# Shaping an antibody against a glutathione S-transferase

The antibody Fv studied here covers a patch of strands, loops and helices on a glutathione S-transferase from Alphaproteobacteria, where charged and aromatic side chains lie close together. Every structure and binding effect described below is predicted by computer, not measured.

Target sequence: MIYTMARAADWRSAEASGQYDGSANDKADGFLHFSTAEQLPGSAAKHRRGETDLMLVAVEAARLGDALKWEPARGGQLFPHLYGSLPLALVDSASPLPLGPDGLHIFPPLDHSPTEES

Starting design: VH: QVQLQQSGPRLVRPSQTLSLTCAISGDSISNDDYAWSWIRQSPSRGLEWLGRTNGVPGQKDDYAVSVKSRITVNPDTSRNQFTLQLNSVTPEDTALYYCAREDFDGDSPPIGFVYWGQGTLVTVSS VL: QSALTQPASVSGSPGQSITISCTGTSSDVDIYRHLSWYQQHPDKAPKVLLYEASKRLSGVSSRFSGSKSGNTASLTISGLQAEDQADYHCSSYTDQTPIVFGGGTKLTVL

Predicted starting complex, target first:
């Protein structure tokens, strides 16, 4: 399981169109940023701190095929990057990601099962 | 101030293993912002990226397809260094070898190789 | 094949603008990702100038600019100066070799 955080407004647009095209930052970079369960809290703390109106979107990595690239990023770790749009038909779940009183997000139980990397 | 200092032999015989070391100062190989690579340069092939490590021993690292069967890049956190091992060398492996730090813009995207070692010219010949 | 092709040499006079191309040899334009440009003076390691095709590193002169269209990227040096005489390399991420460099371009300042 891999995860991305979407603005609720962008997710509503994706529900209407059938695909999620990413944030403004994703579009500028040319791929959708995903995280594993272990990477997600750190990414949220670095890039989403204090942000309201987020959706946590979960997808099985194996469903994304060759458009999913595991690329070195922060810390030399491989991060999952999706080159292209995310079809909503492939989404496992999408739920609100609430902001806690300390300005950090409150995550539901995450799937820490090993992801297929190559 | 980050510096990468290379060491290793300048002459290696065919079929032997080429081993080079890159010692890091002013930063840690365990720094979670960076990755660490070996790159070589020759007149006939130009610059070639060979492989990278993320600084975690025993993790699967990325290697160039052309050398994937012969190469290992190993981090050594206790000495703050990383090594190149290239097995079964031939004269085609004669090149100027660099180590380099790969930088990233925040989490992503990649910037490229911002800090380089001084280079080690390795000749493979009998 | 996921190689990057650059012209072997280009030249220009001080004050002129020059452009160096970097073209992927595959017709699949989507395999060339995260393009960077490097400057390399004789007997020195390469120095990154631009990344993501057009973003300058801090401290890099605004005379260096970049663009990318399809599988071709361009580095433009405006207001050419003698110290710009160097080799220039592009690099890209690909599916076959995670990082590939172009063959390099020698810039001569006349």
């Amino acid at each position: 399981m891999i995860y991305t955080m979407a603005r609720a407004a962008d997710w509503r647009s994706a529900e209407a169109s059938g695909q999620y095209d990413g944030s403004a930052n994703d579009k500028a970079d040319g791929f959708l940023h995903f995280s594993t369960a272990e990477q997600l809290p750190g990414s949220a703390a670095k890039h989403r701190r204090g942000e309201t109106d987020l959706m946590l979107v979960a997808v099985e990595a194996a469903r994304l095929g060759d458009a999913l690239k595991w690329e070195p990023a922060r810390g030399g770790q491989l991060f999952p990057h999706l080159y292209g749009s995310l079809p909503l038909a492939l989404v496992d779940s999408a739920s609100p990601l609430p902001l806690g009183p300390d300005g950090l997000h409150i995550f539901p139980p995450l799937d820490h099962s090993p992801t297929e990397e190559s | 101030q980050v510096q990468l200092q290379q060491s290793g032999p300048r002459l290696v015989r065919p079929s032997q293993t080429l081993s080079l070391t890159c010692a890091i100062s002013g930063d840690s190989i365990s720094n979670d912002d960076y990755a660490w690579s070996w790159i070589r340069q020759s007149p006939s092939r130009g610059l070639e990226w060979l492989g990278r490590t993320n600084g975690v021993p025993g993790q699967k690292d990325d290697y160039a397809v052309s050398v994937k069967s012969r190469i290992t890049v190993n981090p050594d956190t206790s000495r703050n260094q990383f090594t190149l091992q290239l097995n079964s060398v031939t004269p085609e492996d004669t090149a100027l070898y660099y180590c380099a730090r790969e930088d990233f813009d925040g989490d992503s995207p990649p910037i490229g190789f911002v800090y380089w070692g001084q280079g080690t010219l390795v000749t493979v010949s009998s | 094949q996921s190689a990057l092709t650059q012209p072997a040499s280009v030249s220009g006079s001080p004050g002129q603008s020059i452009t160096i191309s970097c073209t992927g040899t595959s017709s699949d334009v989507d395999i060339y990702r995260h393009l960077s440009w490097y400057q390399q003076h004789p007997d020195k390691a390469p120095k990154v100038l631009l990344y993501e095709a057009s973003k300058r590193l801090s401290g890099v002169s605004s005379r260096f600019s970049g663009s990318k269209s399809g599988n071709t990227a361009s580095l433009t040096i405006s207001g050419l100066q003698a110290e710009d005489q160097a080799d220039y390399h592009c690099s890209s991420y690909t599916d076959q070799t995670p990082i590939v460099f172009g063959g390099g371009t020698k810039l001569t300042v006349l």

The patch centres on the strands and turn running from Trp70 to His81, flanked by Asp29, Phe31, His33, Ser43, Lys46, His47 and Tyr83. Target residues have no prefix, while H: and L: mark the antibody's heavy and light chains, each numbered sequentially. Every step starts from the working design, the best so far.

## Step 1

Problem: L:Thr97 in CDR-L3 has no lasting target contact. What does L:Thr97 to Lys do?

Solution: Predicted binding is about unchanged, so threonine stays. The lysine reaches Pro72 and Leu78, without evident benefit here.

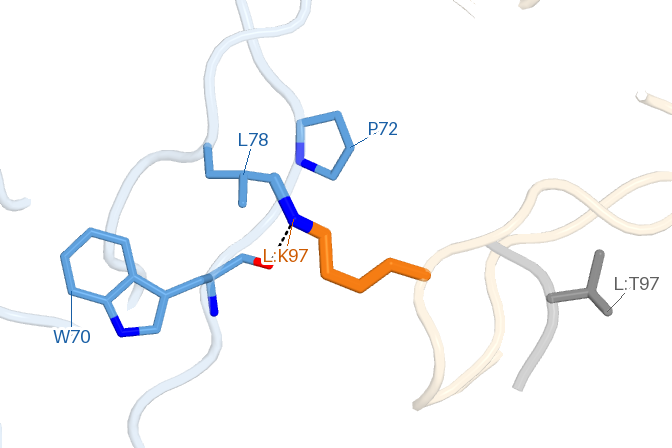
L:Thr97 to Lys, with the old side chain gray, the new one orange, and target residues Trp70, Pro72 and Leu78 blue. Only one of the repeated predictions is pictured each time, with dashes for its possible hydrogen bonds; the description keeps to bonds found in a majority of the models.

## Step 2

Problem: L:Ala53 in CDR-L2 also lacks steady contact. How does L:Ala53 to Val fare?

Solution: This better predicted binder becomes the working design. Valine has no steady contact either, but H:Phe104 now meets Gly75 and H:Asp107 hydrogen-bonds to Ser43, suggesting an indirect effect on CDR-H3.

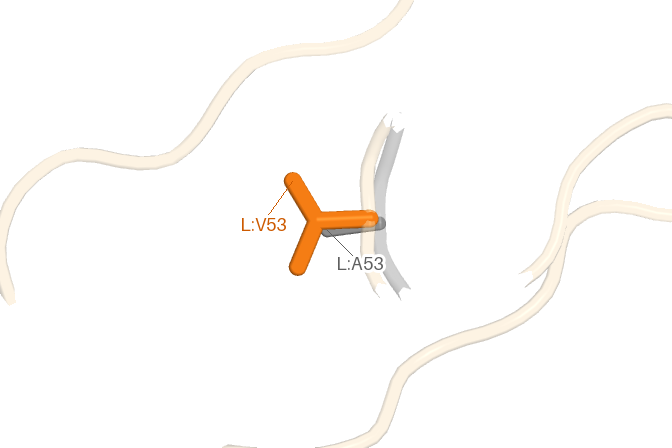
L:Ala53 to Val, with no target residue close enough to show.

## Step 3

Problem: L:Thr97 still has no regular partner. With L:Val53 present, what comes of L:Thr97 to Lys?

Solution: Now it gives a better predicted binder and is kept. The lysine only grazes Pro72, while neighbouring L:Gln96 settles against Trp70. A mutation's value can evidently depend on its background.

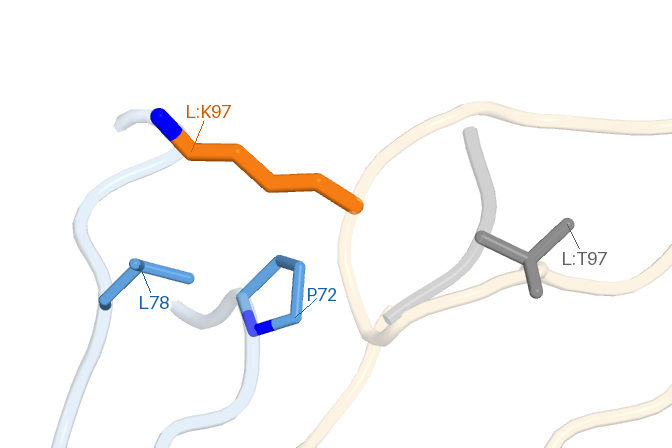
L:Thr97 to Lys beside Pro72 and Leu78.

## Step 4

Problem: H:Asp33 forms a salt bridge with Lys46 and a backbone hydrogen bond with Gly75. H:Ser108 hydrogen-bonds to Asp29 and His33, and L:Tyr93 rests on Pro72. What follows from H:Asp33 to Asn, H:Ser108 to Met and L:Tyr93 to Asn?

Solution: The variant is a far poorer predicted binder and is dropped. It cannot be placed reliably on the target. Losing a charge, a hydroxyl or an aromatic ring could each contribute.

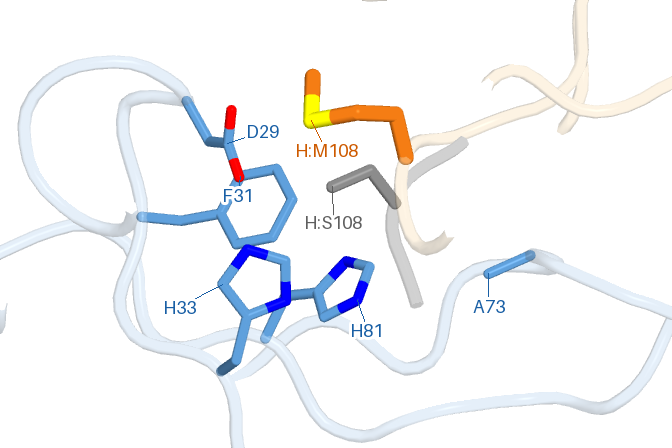
H:Ser108 to Met among Asp29, Phe31, His33 and His81.

## Step 5

Problem: H:Asp107 pairs with Arg74, touches Phe79 and hydrogen-bonds to Ser43, His47 and, through its backbone, His81. L:Tyr93 lies against Pro72, which L:Lys97 brushes. How do H:Asp107 to Ser, L:Tyr93 to Asp and L:Lys97 to Tyr fare?

Solution: Together they make a much poorer predicted binder, which is discarded. Its position is uncertain. Serine probably cannot sustain the aspartate's polar network, though the three effects are inseparable.

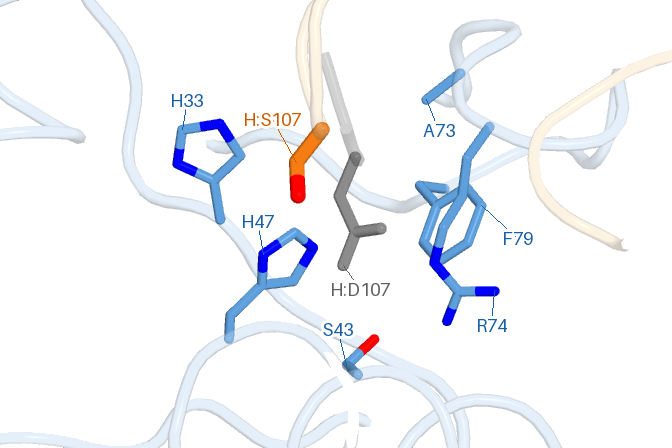
H:Asp107 to Ser near Ser43, His47, Arg74 and Phe79.

## Step 6

Problem: H:Pro109 in CDR-H3 nestles against Phe31, Glu71 and His81. What does H:Pro109 to Arg do?

Solution: A far poorer predicted binder results, so the working design stands. No dependable complex emerges. In this background, the loop may need proline's rigidity or compact shape.

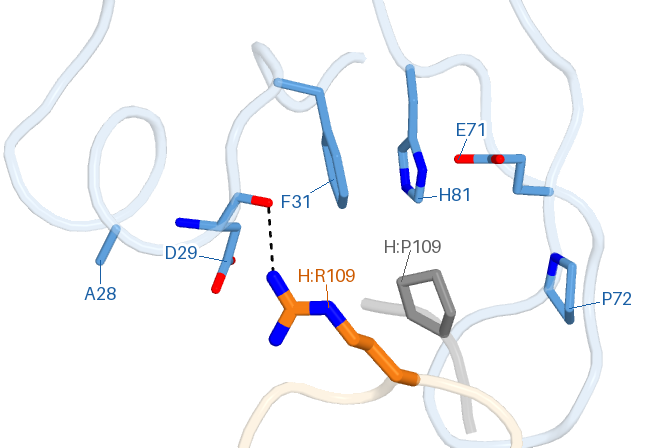
H:Pro109 to Arg near Asp29, Phe31, Glu71 and His81.

## Step 7

Problem: H:Asp32 in CDR-H1 has a salt bridge to Lys46 and a backbone hydrogen bond to Gly75. What about H:Asp32 to Ala?

Solution: Alanine gives a much poorer predicted binder and is rejected. The binding geometry is unresolved, but a methyl group cannot pair with Lys46, which likely matters.

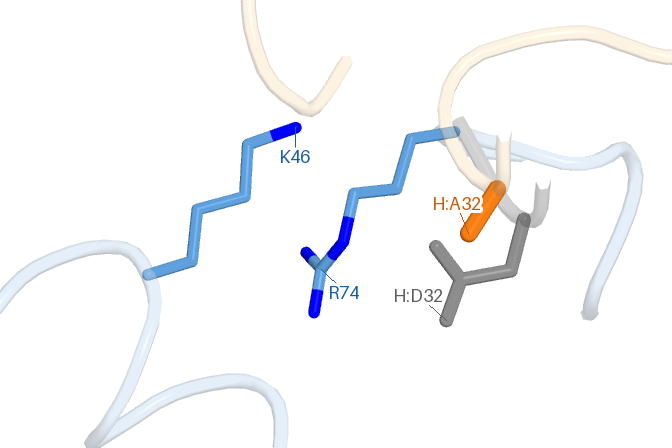
H:Asp32 to Ala beside Lys46 and Arg74.

## Step 8

Problem: H:Phe104 lies along Pro72 to Gly76, H:Asp107 holds its network around Ser43, His47 and Arg74, and H:Ser108 bonds to Asp29 and His33. What comes of H:Phe104 to Tyr, H:Asp107 to Arg and H:Ser108 to Ala?

Solution: This far poorer predicted binder is set aside. Tyrosine adds a hydrogen bond to the Gly76 backbone, but arginine merely leans on His33 and His47, and alanine only skims the surface. H:Asn54 and H:Pro110 gain contacts, while H:Gly106 loses its backbone bond to Arg74 and H:Pro109 leaves Phe31 and His81. Reversing a charge near Arg74 is one plausible cause among several.

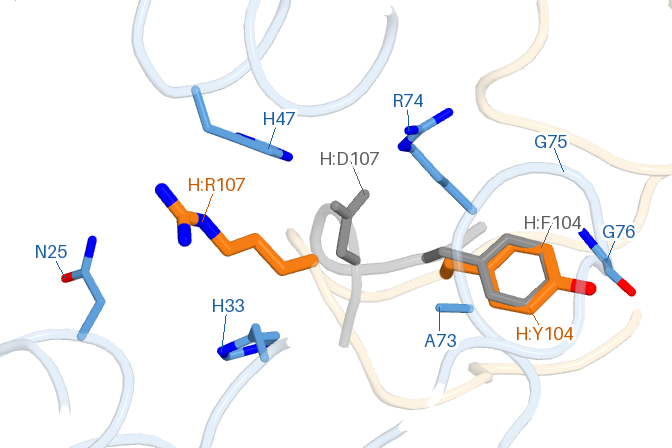
H:Asp107 to Arg and H:Phe104 to Tyr with His33, His47, Arg74 and Gly76.

## Step 9

Problem: H:Asp32 still engages Lys46 and Gly75. How does H:Asp32 to His compare?

Solution: Histidine also makes a far poorer predicted binder, and aspartate stays. No trustworthy placement is found. Since neither alanine nor this larger polar residue substitutes, the negative charge probably counts.

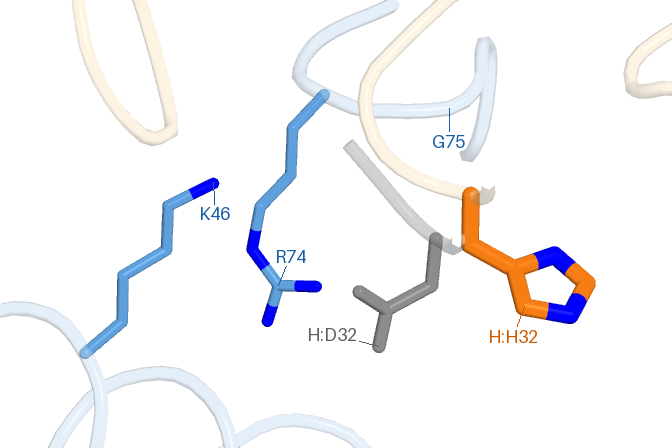
H:Asp32 to His beside Lys46, Arg74 and Gly75.

## Step 10

Problem: H:Pro109 touches Phe31, Glu71 and His81, whereas L:Tyr32 in CDR-L1 and L:Thr94 in CDR-L3 lack steady contacts. What follows from H:Pro109 to Arg, L:Tyr32 to Phe and L:Thr94 to Ile?

Solution: The result is a far better predicted binder, and all three carry forward. Arginine forms a salt bridge with Asp29, while neither new light-chain residue engages the target. H:Asn54 gains a hydrogen bond to the Gly75 backbone, and H:Pro110 and L:His34 close against Pro72, although L:His34 loses its bond to Tyr83. Arginine alone fares badly in step 6, so one or both light-chain mutations matter, perhaps by adjusting the loops to accommodate it.

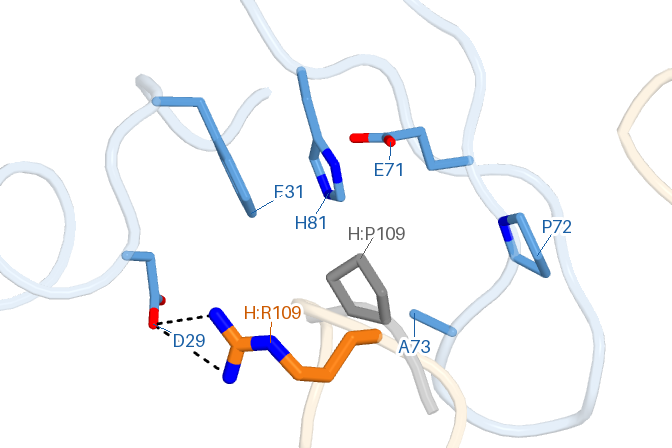
H:Pro109 to Arg with Asp29, Phe31, Glu71, Pro72 and His81.

## Step 11

Problem: H:Phe104 covers Ala73 to Gly76. What does H:Phe104 to Tyr do alone?

Solution: It yields a much poorer predicted binder and is dropped. Tyrosine keeps those contacts and adds hydrogen bonds to the Ala73 and Gly76 backbone, so the contacts do not explain the loss. Stripping water from the hydroxyl may cost more than the bonds repay.

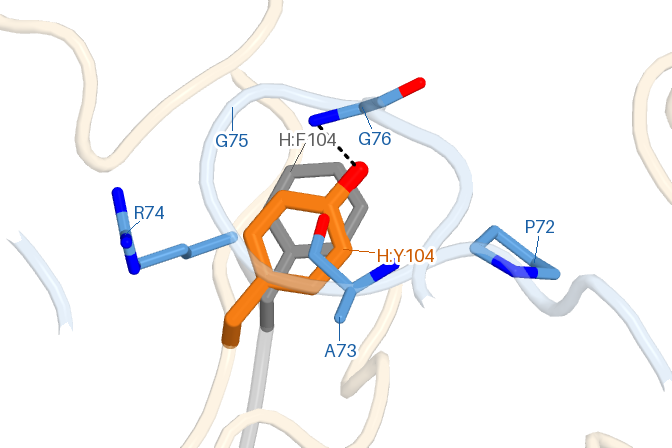
H:Phe104 to Tyr along target residues Pro72 through Gly76.

## Step 12

Problem: H:Ala35 in CDR-H1 lightly brushes Gly75 and Gly76. How does H:Ala35 to Ser fare?

Solution: The variant is a far poorer predicted binder, so alanine remains. Serine touches the same glycines just as lightly, but H:Gly106 loses its bond to Arg74, and H:Asp107 its links to Ser43 and Arg74. The added hydroxyl may unsettle CDR-H3.

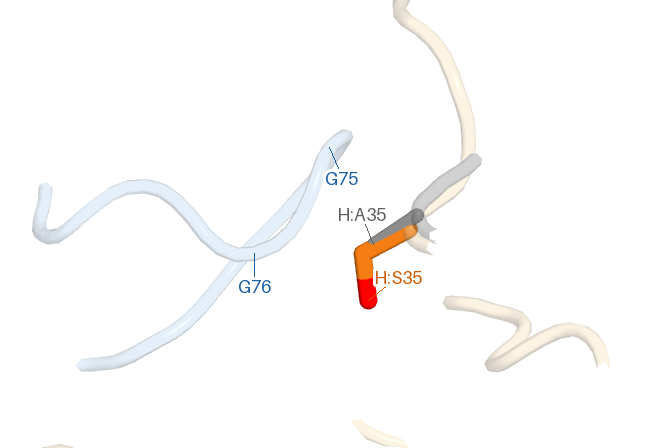
H:Ala35 to Ser beside Gly75 and Gly76.

## Step 13

Problem: H:Ala35 skims the glycine turn, H:Phe104 lies against it, and L:Phe32 has no steady partner. What comes of H:Ala35 to Ser, H:Phe104 to Tyr and L:Phe32 to Ile?

Solution: This combination is rejected as a much poorer predicted binder. It has no reliable bound arrangement. Both heavy-chain mutations are harmful alone, leaving isoleucine's effect unknown.

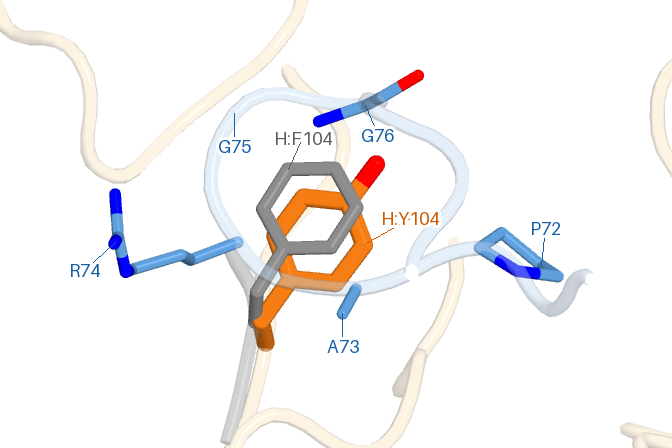
H:Phe104 to Tyr near Ala73, Arg74, Gly75 and Gly76.

## Step 14

Problem: L:Leu57 in CDR-L2 makes no lasting target contact. What does L:Leu57 to Pro do?

Solution: Proline produces a far poorer predicted binder and is not kept. It stays off the target, and H:Arg109 even gains a hydrogen bond to the Asp29 backbone. Contacts offer no explanation, though proline may strain its loop.

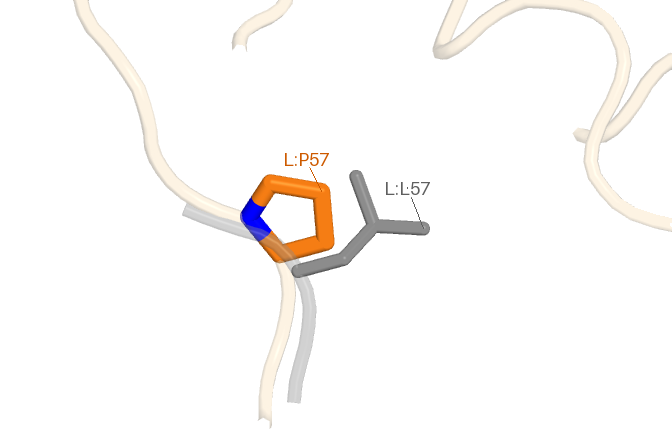
L:Leu57 to Pro, with no target residue near enough to draw.

## Step 15

Problem: L:Lys97 now rests against Leu78. What follows from the reversion L:Lys97 to Thr?

Solution: Threonine makes a much poorer predicted binder, so lysine stays. The variant's placement is uncertain. Lysine's long hydrocarbon stem may support CDR-L3 against Leu78 in this background.

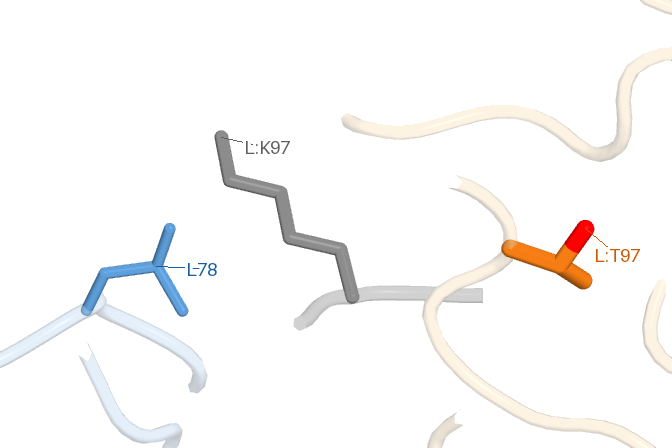
L:Lys97 to Thr beside Leu78.

## What the predictions favor

The best design comes from step 10 and is a far better predicted binder than the start, with a confidently modelled interface. It carries H:Pro109 to Arg, L:Tyr32 to Phe, L:Ala53 to Val, L:Thr94 to Ile and L:Thr97 to Lys.

Final design: VH: QVQLQQSGPRLVRPSQTLSLTCAISGDSISNDDYAWSWIRQSPSRGLEWLGRTNGVPGQKDDYAVSVKSRITVNPDTSRNQFTLQLNSVTPEDTALYYCAREDFDGDSRPIGFVYWGQGTLVTVSS VL: QSALTQPASVSGSPGQSITISCTGTSSDVDIFRHLSWYQQHPDKAPKVLLYEVSKRLSGVSSRFSGSKSGNTASLTISGLQAEDQADYHCSSYIDQKPIVFGGGTKLTVL

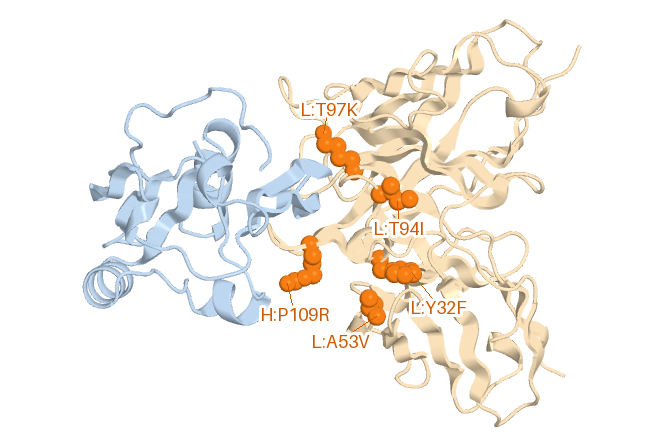
The whole final complex, with the target pale blue, the binder pale orange and the mutated side chains as orange spheres.

The predictions favor complementary charges around a closely fitted turn. Acidic H:Asp32 and H:Asp33 face Lys46, H:Asp107 links Ser43, His47 and Arg74, and small, polar H:Ser108 meets Asp29 and His33. The glycine turn suits nonpolar H:Phe104 and small H:Ala35. On the light chain, L:Arg33 and L:His34 engage Glu71, aromatic L:Tyr93 covers Pro72, and the long side chains of L:Gln96 and L:Lys97 reach Leu78. H:Arg109 pairs with Asp29, but is favored only alongside L:Phe32 and L:Ile94. Of the acidic positions, only H:Asp32 is tested alone.

The predictions argue against removing those acids, adding hydroxyls beside the glycine turn or putting proline in place of L:Leu57. Residues outside the interface, such as L:Val53, also count, so each mutation is best judged in the design that will carry it.